How can a binder cover greasy side chains that lie among acidic groups and exposed backbone, without stranding those polar atoms away from water? That is the problem at this site on a bacterial 4Fe-4S ferredoxin-type domain-containing protein.

Target sequence: MPYRITEECDGCGACVRVCPAGAITGEKKKLHEIDGELCIECGACGRICPRTAVLDAAGVPCVMIKRSEWPRPELIIENCTACGLCADACPVGCLEMSEFPRSGGFDAYPWLREPKACIGCGFCSLECPSDALVMKKPEKTIKKESAAAQGAAEAARS

The starting design is a 94-residue minibinder that meets the site with two helices and the loop between them.

Starting sequence: GLPLHLSREELEVLMERARSAIRAAEVFIERQQGGGPFPEHYQRMLRRAERERMRRLIRMFIEYIFILEVNGVDPELIRELREIIRRIEEVLRQ

Modelled complex:
Amino acid sequence: MPYRITEECDGCGACVRVCPAGAITGEKKKLHEIDGELCIECGACGRICPRTAVLDAAGVPCVMIKRSEWPRPELIIENCTACGLCADACPVGCLEMSEFPRSGGFDAYPWLREPKACIGCGFCSLECPSDALVMKKPEKTIKKESAAAQGAAEAARS
Amino acid sequence: GLPLHLSREELEVLMERARSAIRAAEVFIERQQGGGPFPEHYQRMLRRAERERMRRLIRMFIEYIFILEVNGVDPELIRELREIIRRIEEVLRQ
């Protein structure tokens, strides 16, 4: 079932701005509505809603989570087959396959080109056939380098 | 593309990349027929994207075969590349 908005909605519009499928409409300060034909069940509208006004596909109220705490994909490089399915599955286009053909970057692996655009939906992890992507909350990971996100981003800017 | 004659190190990188791409192609072949966890309209879009990736893989594999032949290396890998192209073409005809 598609996600639904309940009468707890105060019409703030945050869900419209975060929906990657353009599935949500509504006037300012009025009840908003999700088009079930467009909804892709990514969960972003539920995580952004300050009124707990969104029901998930199972009819359960979504809990608001501060956007800075939404999970991000982390790559397990040794599992990755460079198939690109994760980038195809990303509804906001923030995940890209790297290409470093002559600069010493030989692996075509996924990286977060635009980390702030990520909505934490986990579609990339779900689509990965080799369990190479794990969704993790943005925590302090200073003891280990994230080879997928940071290395590729730095190489891409060179 | 790639230069036709490669150093030893460059050839090792190319060959490892070719093996990784073969594994990726095998994934595409297996998943082309299956359903998935997404809403039907999104799943259909993903399947279409996968077929386009398969077409791009064929072009890349042809280039790799040519480079490996020019550099005189790894006839077993060349045979694997030809076989995976055949398998992808079979899937795309469906």

All structures and effects on binding here are computed, and none has been tested experimentally. Each variant makes one swap in the parent, the best design so far.

## Variant 1: Y42T

Q: What happens when threonine replaces Y42 in the binder's second helix?

A: Predicted binding is far weaker with Y42T. The tyrosine rests against target I40 and F123 and hydrogen-bonds to the backbone of target A89. Threonine probably cannot reach as far, though the variant has no reliable pose to inspect.

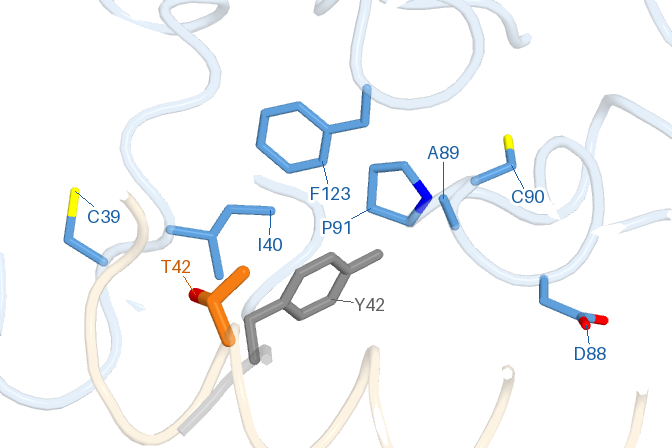
Y42T near target I40, A89 and F123, with the old side chain gray, the new one orange and target residues blue. These views use one predicted model apiece and draw its polar contacts as dashes; the text counts only contacts that most of the models share.

## Variant 2: A24Y

Q: How does tyrosine compare with A24 in the binder's first helix?

A: A24Y leaves predicted affinity about the same. Alanine grazes target T81, whereas tyrosine meets target C83, L85 and P129. The added contacts bring no evident benefit, and the parent stays.

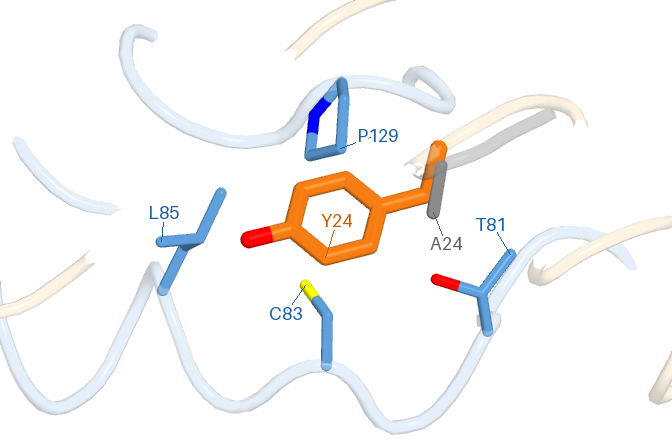
A24Y near target T81, C83, L85 and P129, with the old binder laid onto the new pose.

## Variant 3: Y42Q

Q: What does glutamine do at binder position 42?

A: Y42Q is computed to be strongly unfavorable, and no dependable pose emerges. Glutamine can hydrogen-bond, so this result and Y42T suggest that the ring's fit against target I40 and F123 matters.

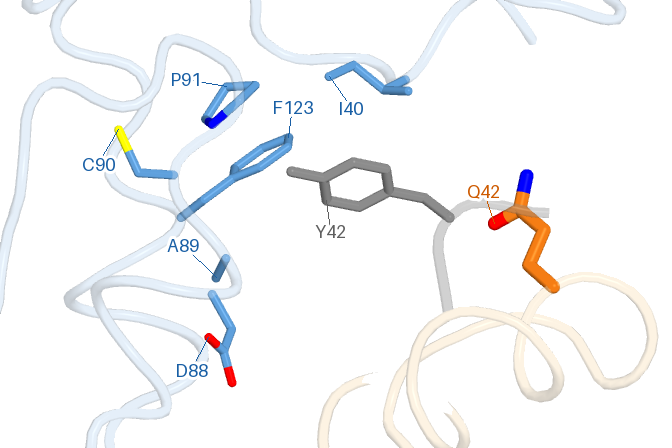
Y42Q laid onto the parent's pose, near target I40, A89 and F123.

## Variant 4: R53Y

Q: What follows when R53, in the binder's second helix, becomes tyrosine?

A: R53Y is expected to enhance affinity greatly, and this variant becomes the parent. Arginine makes a salt bridge with target D88 and a hydrogen bond to the target's G84 backbone. Tyrosine instead lies against target C83 and L85, while binder R56 gains a hydrogen bond to the C83 backbone. Covering this nonpolar patch may be worth more than a salt bridge, for which water competes.

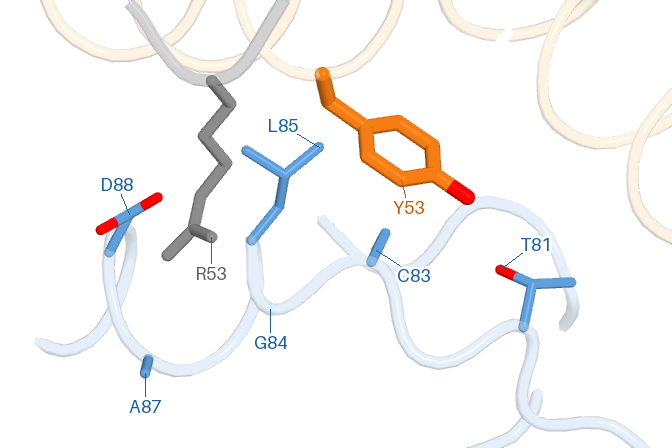
R53Y beside target C83, G84, L85 and D88.

## Variant 5: F28D

Q: How does aspartate fare in place of F28, in the binder's first helix?

A: F28D makes predicted binding much weaker. Phenylalanine covers target L85 and P129, where burying a charge would probably be costly. The variant cannot be placed with confidence.

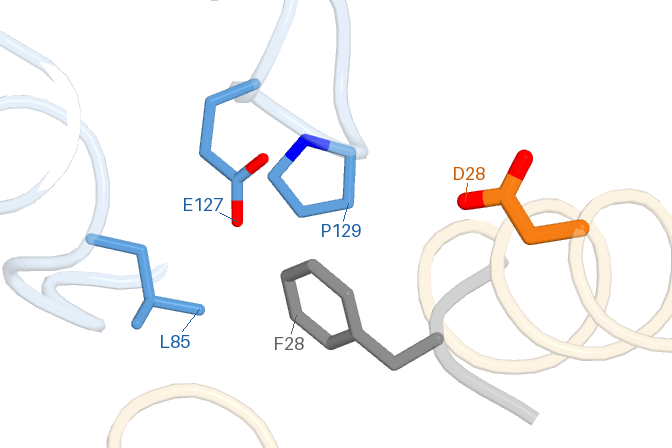
F28D laid onto the parent's pose, near target L85, E127 and P129.

## Variant 6: A21G

Q: What is the effect of glycine at A21, in the binder's first helix?

A: A21G is computed to be roughly neutral and is not kept. Neither residue makes lasting contact with the target.

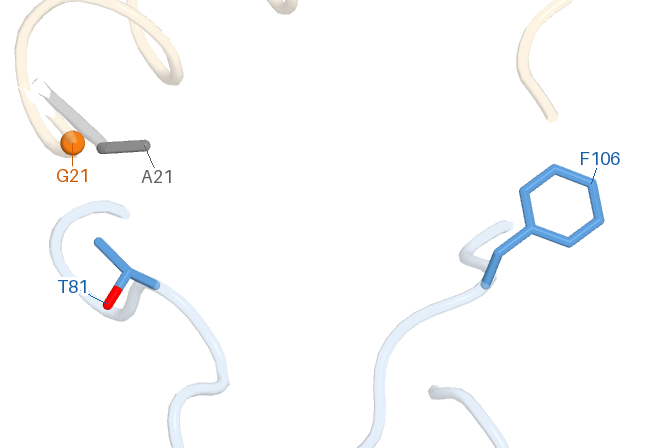
A21G with target T81 and F106.

## Variant 7: F28L

Q: How does leucine fare at binder position 28?

A: Predicted binding is stronger with F28L, which is carried forward. Both side chains touch target L85 and P129, so the contacts alone do not explain the gain. Branched leucine may fit better than a flat ring.

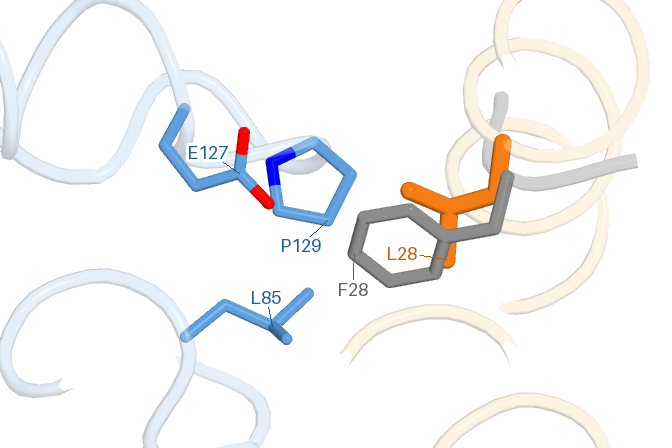
F28L beside target L85, E127 and P129.

## Variant 8: E50R

Q: What comes of reversing the charge at E50, in the binder's second helix?

A: E50R is expected to reduce affinity. Glutamate touches target L85 and E127, despite sharing the latter's charge. Arginine keeps the L85 contact and forms a salt bridge with E127, but no longer packs against it. Perhaps the bridge does not repay the cost of ordering and desolvating arginine.

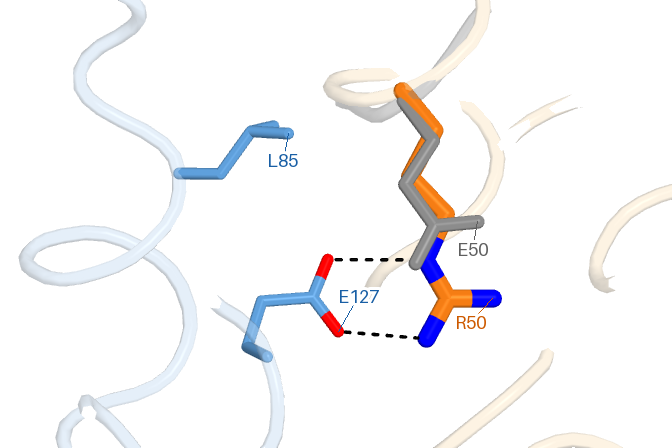
E50R beside target L85 and E127.

## Variant 9: F38E

Q: What happens when F38, in the binder's loop, becomes glutamate?

A: F38E is computed to be unfavorable. The ring sits against target F123, L126 and E127, while glutamate finds no steady partner. Binder R47 gains a salt bridge to target E127, apparently too little to offset the lost packing.

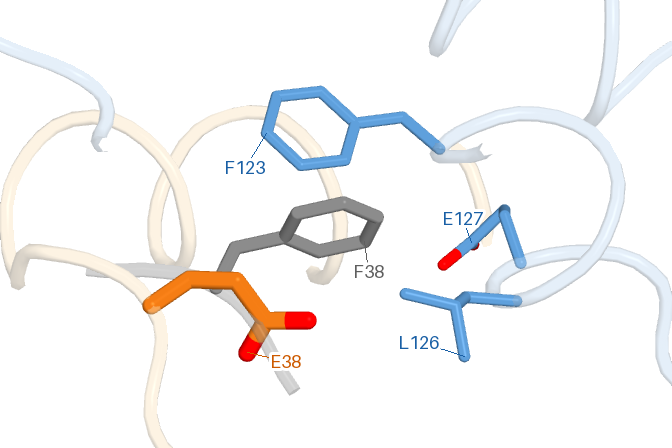
F38E with target F123, L126 and E127.

## Variant 10: L28Y

Q: How does tyrosine compare with the parent's L28?

A: Predicted binding is weaker with L28Y. Tyrosine still touches target L85 and P129, but binder L46 and E50 lose their packing against target E127. The larger side chain may disturb the neighboring fit.

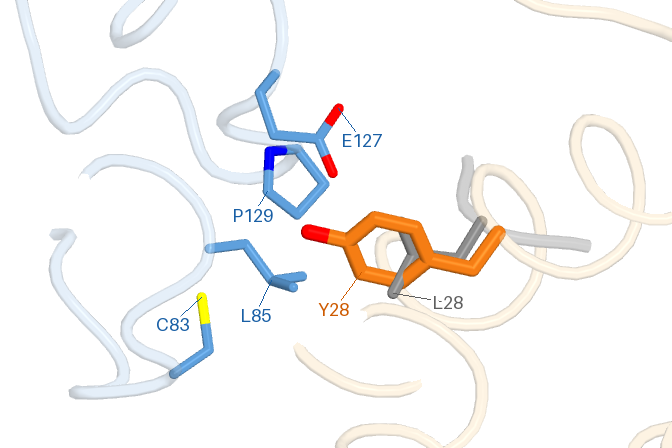
L28Y near target L85, E127 and P129.

## Variant 11: F38L

Q: What does leucine do at binder position 38?

A: F38L scarcely changes predicted affinity, so phenylalanine stays. Leucine keeps contact with target F123 and L126 but not E127, which gains a hydrogen bond from binder Q43. An aromatic ring seems dispensable here.

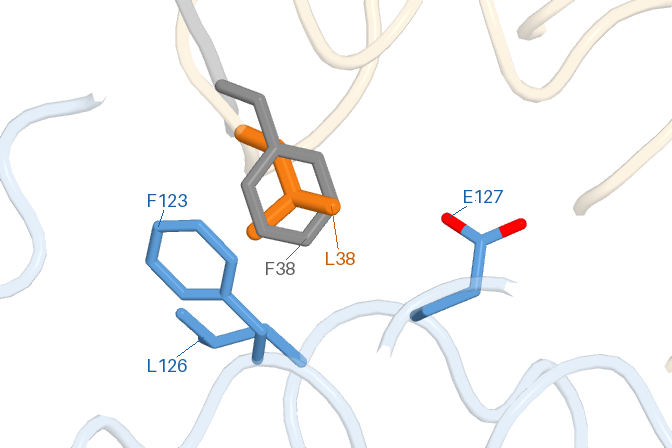
F38L beside target F123, L126 and E127.

## Variant 12: F38Y

Q: And tyrosine at that binder position?

A: F38Y is computed to be about neutral and is not adopted. The ring still covers target F123 and L126. Tyrosine adds a hydrogen bond to target E127 while binder E50 stops packing there, changes that may cancel.

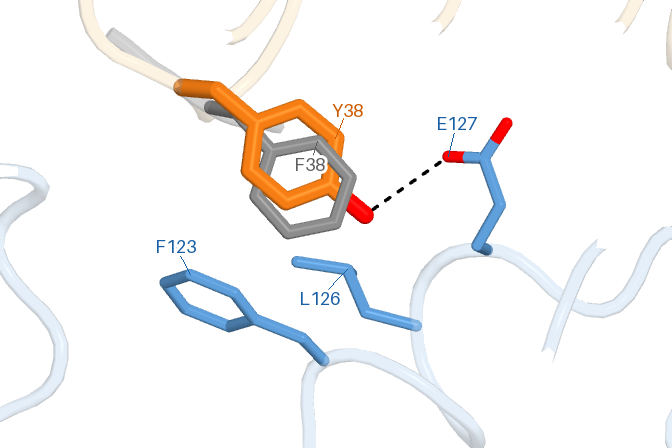
F38Y beside target F123, L126 and E127.

## Variant 13: L28S

Q: What follows when serine replaces binder L28?

A: L28S is expected to reduce affinity sharply. Serine only brushes target L85 and P129. Binder F38 and E50 also lose packing against target E127, and binder Y53 loses a hydrogen bond to target T81. Nonpolar bulk here seems to seat the surrounding interface.

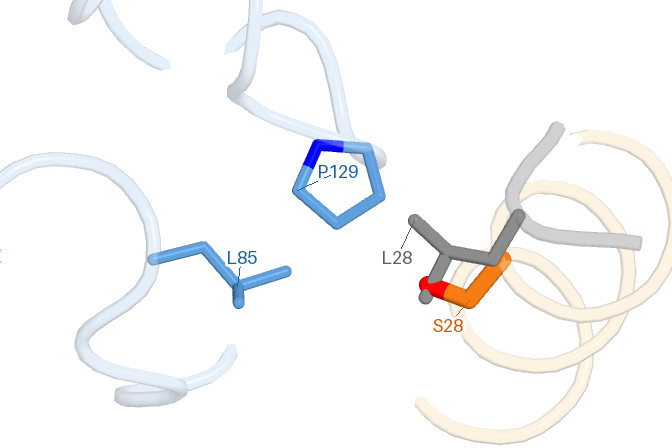
L28S near target L85 and P129.

## Variant 14: S20L

Q: What is the effect of leucine at S20, in the binder's first helix?

A: S20L is computed to be favorable and joins the parent. Serine has no steady target contact, whereas leucine reaches target N79, T81 and S130. It probably helps by extending the interface, since even polar residues offer carbon surfaces for packing.

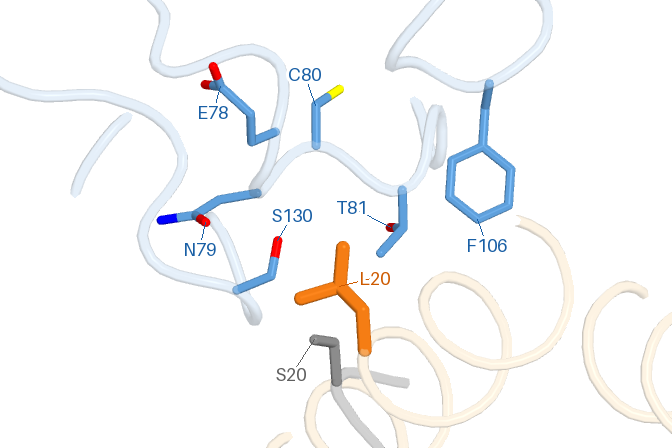
S20L beside target N79, T81 and S130.

## Variant 15: P39I

Q: How does isoleucine compare with P39 in the binder's loop?

A: Predicted binding holds about level with P39I, and proline stays. Both residues lie against target I40 and E41, suggesting that proline's rigid ring is not essential.

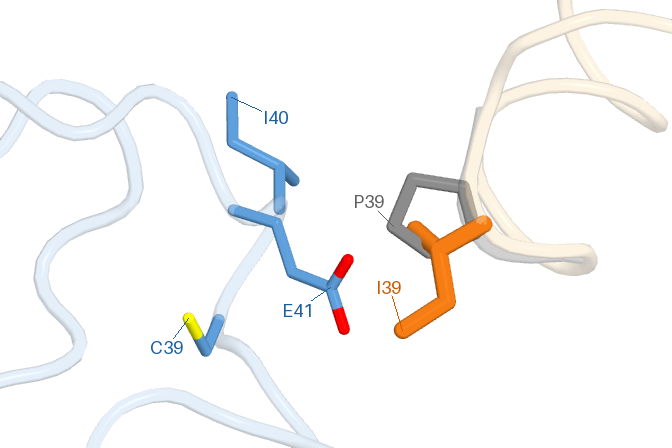
P39I beside target C39, I40 and E41.

## Variant 16: L20Y

Q: What happens when the parent's L20 becomes tyrosine?

A: L20Y is expected to reduce affinity. Tyrosine touches and hydrogen-bonds to target N79 but gives up target T81 and S130. Leucine's broader fit seems to outweigh both that bond and a new salt bridge from binder R17 to target D107.

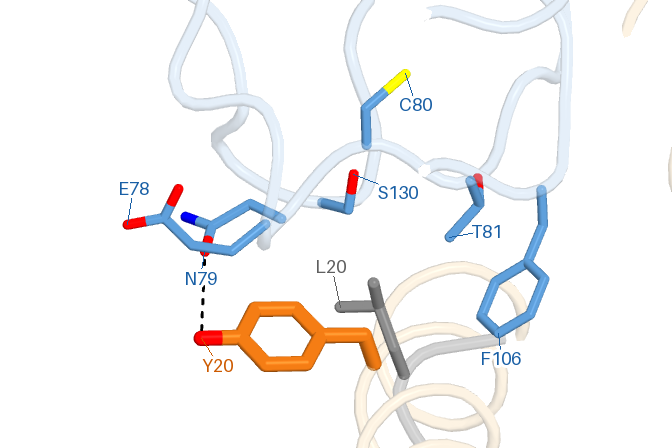
L20Y near target N79, T81 and S130.

## Variant 17: P39S

Q: How does serine fare at binder position 39?

A: P39S makes predicted binding weaker. Proline's packing against target I40 and E41 gives way to glancing contact with target C39 and I40. Since isoleucine is tolerated, lost nonpolar bulk is the likely cause.

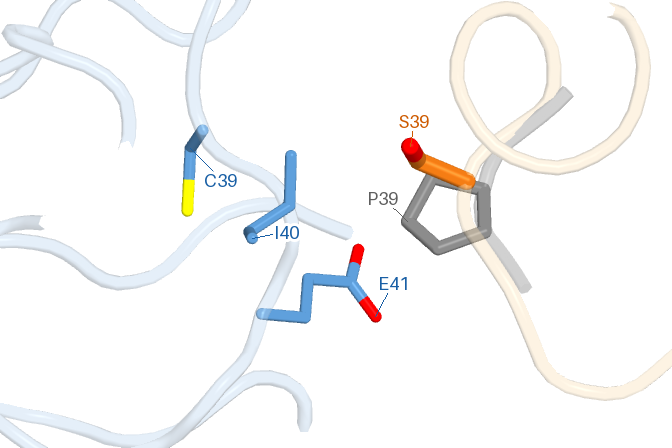
P39S near target C39, I40 and E41.

## Variant 18: R17N

Q: What does asparagine do at R17, in the binder's first helix?

A: R17N leaves predicted affinity essentially unchanged and is not kept. Either residue touches target F106, and a new contact between binder L2 and target G104 brings no apparent advantage.

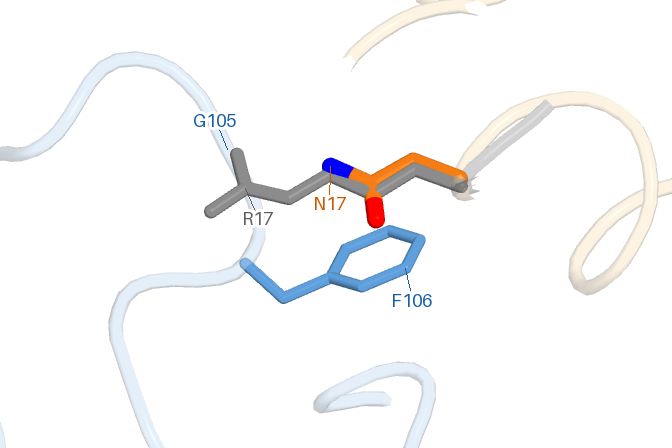
R17N beside target G105 and F106.

## What the predictions favor

The best design overall carries S20L/F28L/R53Y. Its predicted binding is far stronger than the starting design's, and its interface is modeled with confidence.

Final sequence: GLPLHLSREELEVLMERARLAIRAAEVLIERQQGGGPFPEHYQRMLRRAEREYMRRLIRMFIEYIFILEVNGVDPELIRELREIIRRIEEVLRQ

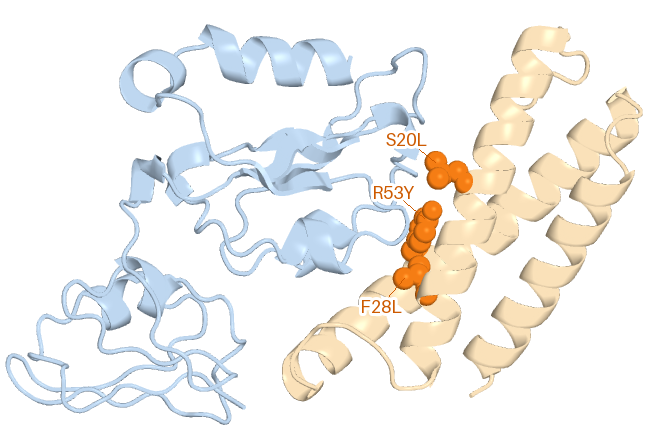
The final complex, with the target pale blue, the binder pale orange and the S20L/F28L/R53Y side chains as orange spheres.

The predictions favor well-fitted, largely nonpolar packing. On the binder's second helix, they favor tyrosine at 42, against target I40 and F123, and at 53, against target C83, each also making a hydrogen bond. On the first helix, they prefer leucine at 28, over target L85 and P129, and at 20, across target N79, T81 and S130. The binder's loop is more permissive: phenylalanine, leucine or tyrosine at 38 covers target F123 and L126, and proline or isoleucine at 39 meets target I40 and E41.

In the binder, the predictions disfavor threonine or glutamine at 42, acidic residues at 28 or 38, serine at 28 or 39, and tyrosine at 20 or 28. Arginine at 50 or 53 also fares worse despite pairing with the target's acids, so a modeled salt bridge is a poor reason to give up close packing.